Our target is TonB from Comamonadaceae, an energy transducer that powers nutrient import across the bacterial outer membrane. The site is a group of strands and their neighboring loops, and we approach it with an 84-residue minibinder.

The target sequence is: MVAAPSAAETPQDYKQDAARHLYAAYAPLVRKGKLEPLLYGVAIVETELDVDGKVLGVQILRPPAAPEVGPWIVRMIQAASPLPAPARMGPGRFTEIWLVERAGTFQLDTLSEGQN

The starting binder is: RLSVEYYVNGEVEEILEDPTREEIVAFIEDIAENDPDADIVEVKSDSLDEALELADEFGAVVDGPDKDGNYYAIITRSTLEKLR

Predicted complex (target, then binder):
Amino acid sequence: MVAAPSAAETPQDYKQDAARHLYAAYAPLVRKGKLEPLLYGVAIVETELDVDGKVLGVQILRPPAAPEVGPWIVRMIQAASPLPAPARMGPGRFTEIWLVERAGTFQLDTLSEGQN
Amino acid sequence: RLSVEYYVNGEVEEILEDPTREEIVAFIEDIAENDPDADIVEVKSDSLDEALELADEFGAVVDGPDKDGNYYAIITRSTLEKLR
């Protein structure tokens, strides 16, 4: 699953491209519509990329309440590697907020549709 | 008992201990208006009903319980942007 390079010139725009890549990679797990009010876990996740979009590392900066959610997010991101190459920005790190429901569905805050 | 934490770039920037409900609302609105780099404002409560009520006020979500029995009303960047 190799994405086209990102044309993004800012981290904010790059997060959009990365989020769309993850949604394409995991389409059956993406929660459509508004989230349920009580989630399984919410995480702030930092992802490090090389110039080609290869995932070099994933770190949970704000841990979700349920301990298994963090490792699950890490595996999901690693399995979706490479992400769109950050061609204009170069290698670096970006953060994303993952909103994970008990059924194993999720939304990314960059593309979130809000609470029910 | 309530506490509020505010995250920027994945790090906690400010903590409010024992704020009133009114102080929480003012804090969230101030961040929404004035801090475009904010990631999360979270309100910690030992009551699920209280966390849900706070989250509902802002169109946000609740995370929890953690191992200590706490719940977190979580106002994320996308929600803060809607409040602005």

All structures and binding effects here are computed predictions, not measurements. Each trial makes replacements in the incumbent, the best design so far, and is judged against it.

We begin with L52Y, R77N and K82E. Binder L52 rests on target P37, R77 sits near the like-charged target K15, and K82 grazes target E113 and G114. In simulations of the complex, this variant is predicted to bind less favorably than the incumbent. Y52 keeps its partner, N77 makes only glancing contacts, and E82 has no steady ones. Binder V62 loses its backbone hydrogen bond to target P37, which may outweigh any relief from charge repulsion.

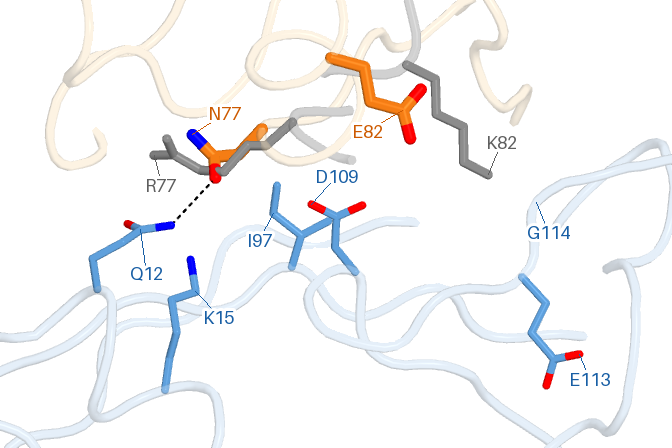
R77N and K82E are shown near target K15, D109 and E113, with old side chains gray, new ones orange and target residues blue. In every panel, a dashed line is a polar contact in that particular model; the discussion ignores those that don't recur across predictions.

Next come V61I, R77K and K82Q. Binder V61, on the fourth strand, touches target L35, L39 and Q115, while the other two sit in the last helix. These replacements have no appreciable predicted effect on binding, so the incumbent stays. I61 meets target P37 and L39, and the K77 backbone bonds to target D109. One branched hydrocarbon seems to serve about as well as another at position 61.

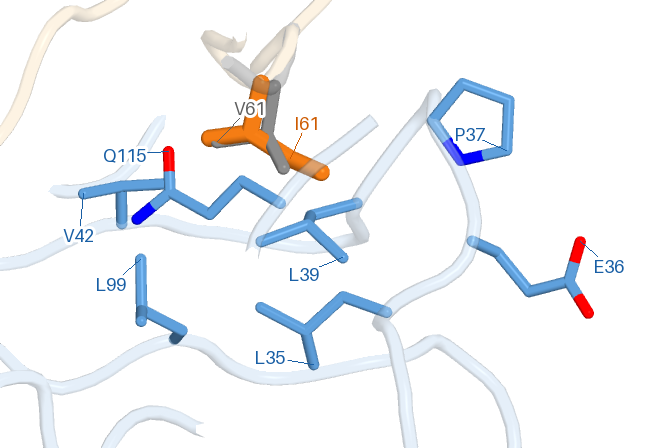
V61I is shown among target L35, P37, L39 and Q115.

Now consider I74W and T76E on the fifth strand. Binder I74 leans on target V42, while T76 touches target I97 and hydrogen-bonds to D109. The modeled complex suggests that the pair greatly loosens binding. W74 reaches target R62 as well as V42, and E76 bonds to target S112 and Q115. However, a negative charge now sits beside target D109 in place of a hydrogen-bonding hydroxyl, a plausible cost that we cannot separate from tryptophan's bulk.

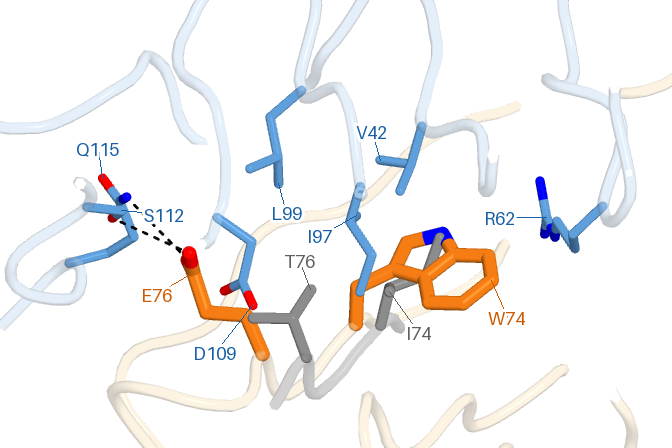
T76E and I74W are shown with target V42, R62, D109 and S112.

The next trial combines E42K, A60K and D63E. Binder E42 and D63 both form salt bridges with target R62, D63 also bonds to the backbone of target V42 and A65, and the A60 backbone bonds to target Q115. Predicted binding after these replacements is weaker. E63 keeps its hydrogen bonds, but K60 only brushes the target and both salt bridges disappear. Facing that arginine with the positive K42 probably contributes.

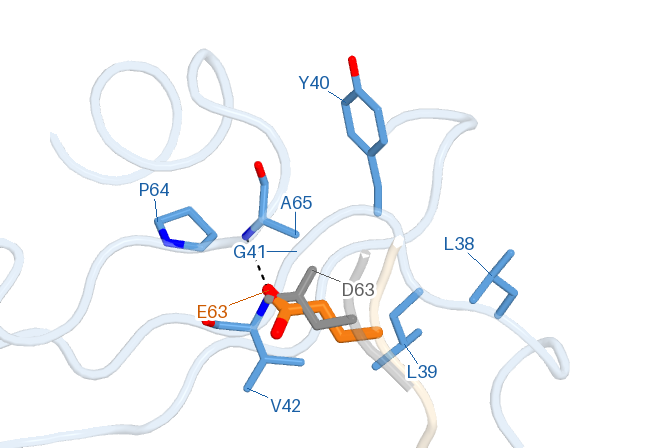
D63E is shown beside target G41, V42 and A65.

Take D63E again, with V61A and R77Y, altering the binder residues that face target R62, L39 and K15, respectively. This form is expected to grip the target about as tightly, and is not adopted. E63 keeps both its salt bridge and its hydrogen bonds, A61 still touches target L39, and Y77 bonds to target Q12. Glutamate thus appears tolerable here, which casts suspicion on the previous trial's lysines.

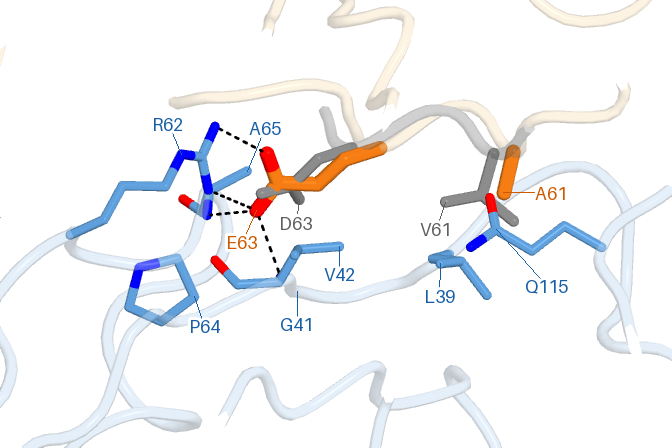
D63E and V61A are shown with target L39, V42, R62 and Q115.

Here we examine V62M, D63S and P65V. Binder V62 pairs its backbone with target P37 and L39, D63 holds target V42, R62 and A65, and binder P65 skims target A65. Computed binding is sharply diminished. S63 bonds only to the backbone of target L39, M62 loses the pairing with P37, and V65 stays peripheral. Dismantling the aspartate's network while weakening the strand pairing is a likely explanation.

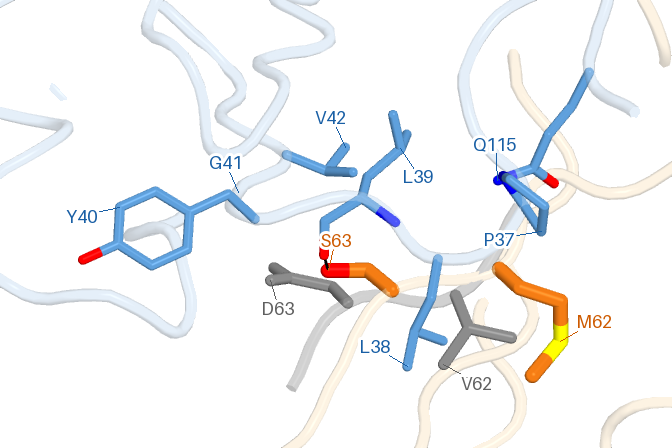
D63S and V62M are shown along target P37 through V42.

We turn to S3Q and I40L. Binder S3 has no steady target contact, and I40, on the third strand, lies against target I44 and I97. In simulations, this variant is predicted to bind more favorably, and it becomes the incumbent. Q3 remains unengaged, L40 keeps only I44, and binder D39 now touches I44 too. Leucine's different branching may help the strand settle, but the D39 contact also appears in variants that bring no gain.

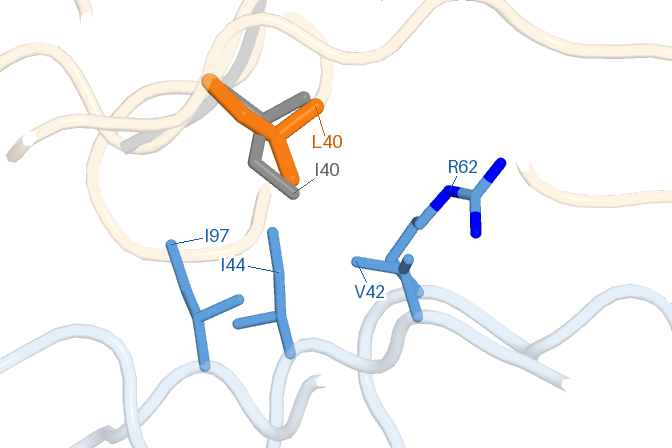
I40L is shown near target V42, I44, R62 and I97.

Onto that design go I15T, D35Q and A60G. Binder I15 and D35 lack steady target contacts, and A60, in a loop, now only grazes target Q115. The replacements are predicted to improve binding, and all three are carried forward. None of the new residues holds the target steadily, so the contacts do not explain the gain.

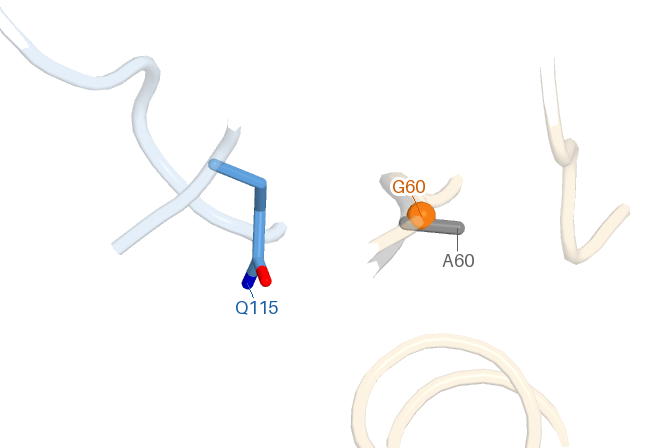
A60G is shown beside target Q115.

Now we try D63N and I74T. Both original residues touch target V42, and D63 also bridges to target R62. The modeled complex suggests much looser binding. N63 stays against the target but loses the salt bridge and the hydrogen bonds, while the smaller T74 scarcely reaches V42. Asparagine has nearly aspartate's shape, so charge probably matters, although the lost hydrophobic packing could matter too.

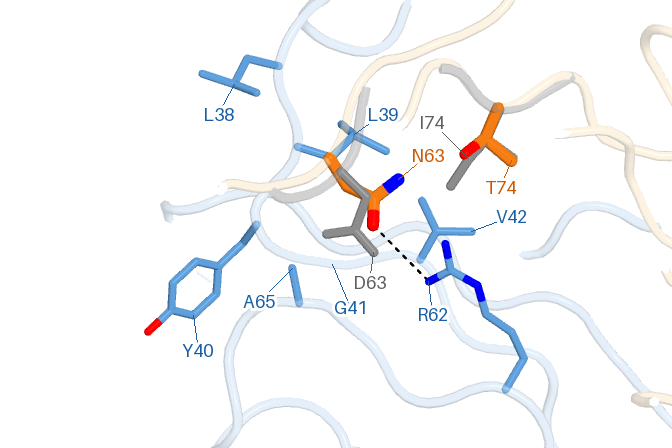
D63N and I74T are shown with target G41, V42, R62 and A65.

Next are V25I and I28V, in the binder's first helix and without steady target contacts, together with R77K near target K15. Predicted binding afterward is about the same, and the incumbent stands. The first two positions remain unengaged, and K77 keeps the positive charge while just brushing target I97 and D109.

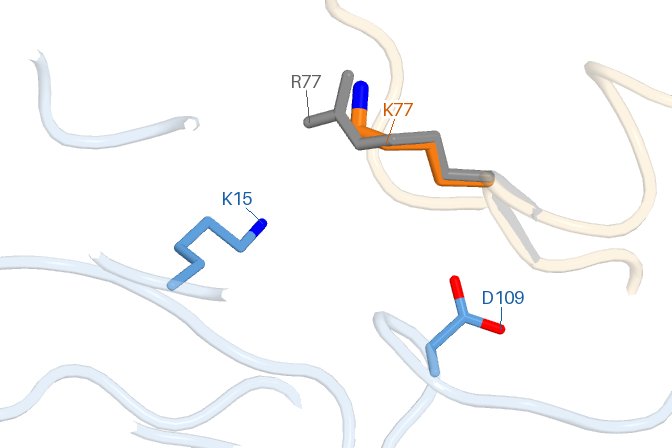
R77K is shown with target K15 and D109.

Consider V61A, I74F and R77I. Binder V61 contacts target L35, L39 and Q115, I74 contacts target V42, and R77 lies near target K15. This form is predicted to grip less tightly. A61 retains only L39, F74 spreads across target L39, V42 and L99, and I77 has no steady partner. Binder S78 also loses its backbone bond to target D109. Since V61A is tolerated in another combination, the ring's fit or the disturbed last helix may be responsible.

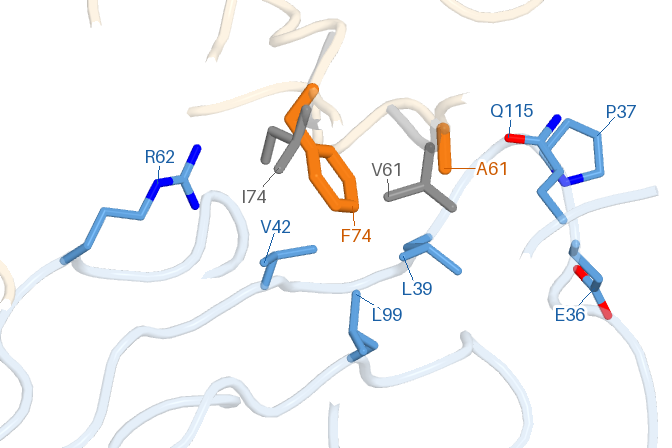
V61A and I74F are shown among target L39, V42 and L99.

Here we examine L48G and I74M, where binder L48 rests on target L38 and I74 on target V42. Computed binding is diminished. M74 keeps V42 and reaches target R62, but G48 gives up its contact. Glycine removes a hydrophobic side chain and may also unsettle the binder's second helix, though methionine could share the blame.

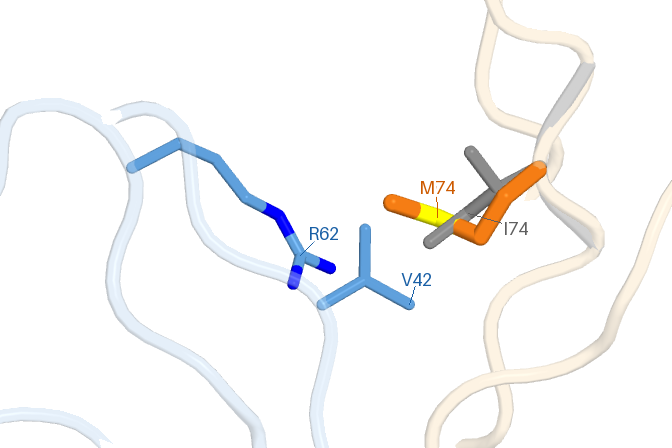
I74M is shown beside target V42 and R62.

We move to V62A and G64P, on either side of binder D63. V62 pairs with the target backbone, and G64 lightly touches target L38, L39 and A65. In simulations, this variant is predicted to bind far less favorably. A62 preserves the pairing and P64 presses against target L39, Y40 and A65, but D63 loses its hold on target G41 and A65. Proline's constrained backbone plausibly pulls the aspartate out of position.

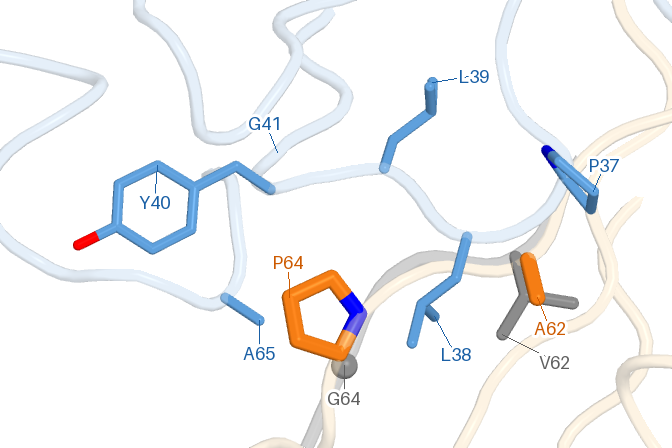
G64P and V62A are shown with target P37, L39, Y40 and A65.

Next come E5K and I28V, at binder positions with no steady target partner. Together they have essentially no predicted effect on binding, and neither is kept. Both new residues stay unengaged, which may be why even a charge reversal is tolerated.

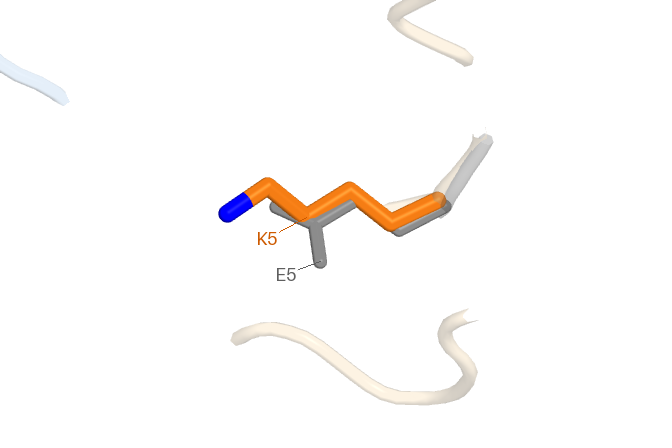
E5K is shown with no target residue close enough to draw.

Now take G10F and G64F, both in binder loops. G10 skims target I44 and L61, while G64 skims target L38, L39 and A65. The modeled complex suggests that binding loosens greatly. F10 settles on target L61, and F64 touches target Y40, A66 and R102 while pairing with the L39 backbone. Meanwhile, binder Y7, D39 and L48 lose contacts with target R62, I44 and L38, respectively. The rings seem to win their contacts by displacing others.

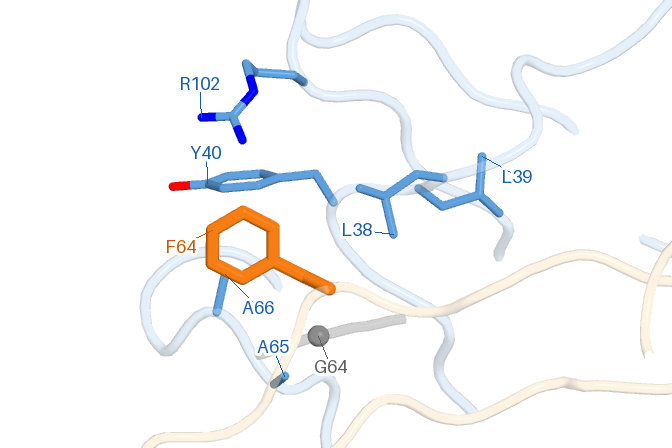
G64F is shown among target L39, Y40, A66 and R102.

We then try Y7D and V62Y. Binder Y7 lies across target I44 and R62, and V62 touches target L38 between its backbone partners. Predicted binding after these replacements is much weaker. D7 hardly reaches I44, and Y62 keeps L38 but loses the backbone pairing. Binder L48 and L52 also let go, suggesting that the fit suffers on both sides of the site.

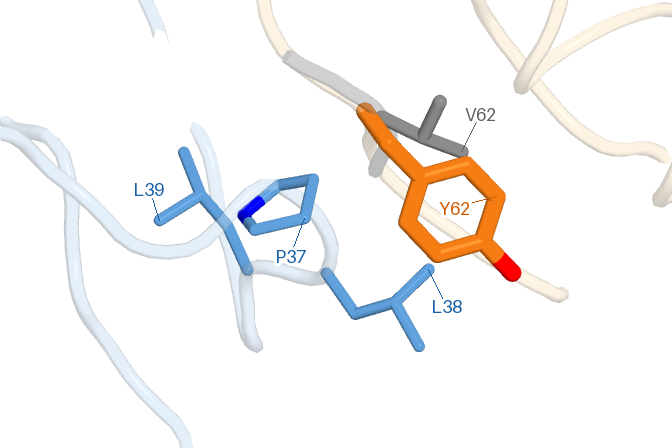
V62Y is shown against target P37, L38 and L39.

Consider I28V and R77K as a pair, the first without a steady target contact and the second near target K15. This form is expected to grip about as tightly, leaving the incumbent in place. V28 stays unengaged and K77 only grazes target I97 and D109, consistent with conservative changes outside the main interface.

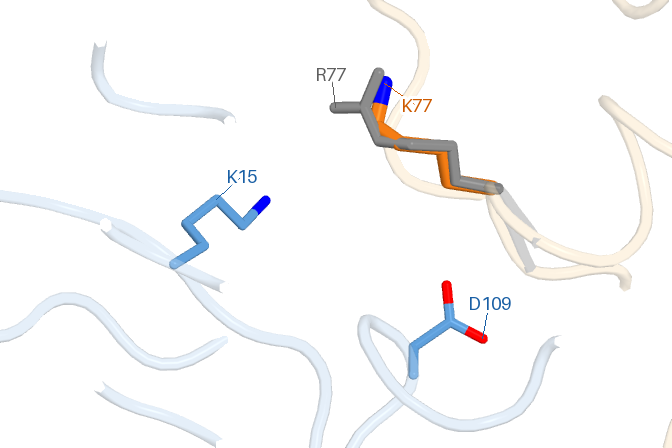
R77K is shown near target K15 and D109.

The best design overall carries S3Q, I15T, D35Q, I40L and A60G. It is predicted to bind better than the start, with a confidently modeled interface.

Its sequence is: RLQVEYYVNGEVEETLEDPTREEIVAFIEDIAENQPDADLVEVKSDSLDEALELADEFGGVVDGPDKDGNYYAIITRSTLEKLR

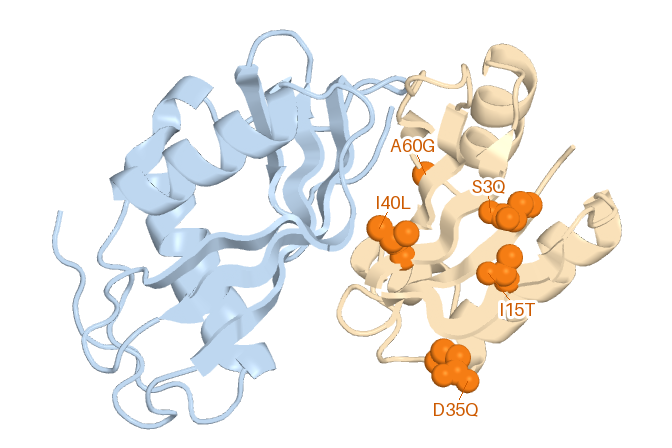
The final complex is shown with the target pale blue, the binder pale orange and side chains that differ from the start as orange spheres.

So what does this target want? The predictions favor a binder strand that pairs with the backbone of target P37 and L39, with a compact residue such as valine at binder position 62, a carboxylate at 63 and glycine at 64. That carboxylate bonds to the target backbone and joins binder E42 in meeting target R62.

Around this center, they favor tyrosine at binder position 7, leucines at 40, 48 and 52, a modest hydrophobic residue at 61, isoleucine at 74, and hydroxyls at 76 and 78 for target D109. Position 77 is more forgiving. They disfavor positive charge facing target R62, negative charge facing target D109, and bulky or rigid replacements beside binder D63. Because the replacements come in groups, these individual preferences remain inferences, but added contacts repeatedly fail to make up for disturbing the backbone pairing or the carboxylate's network.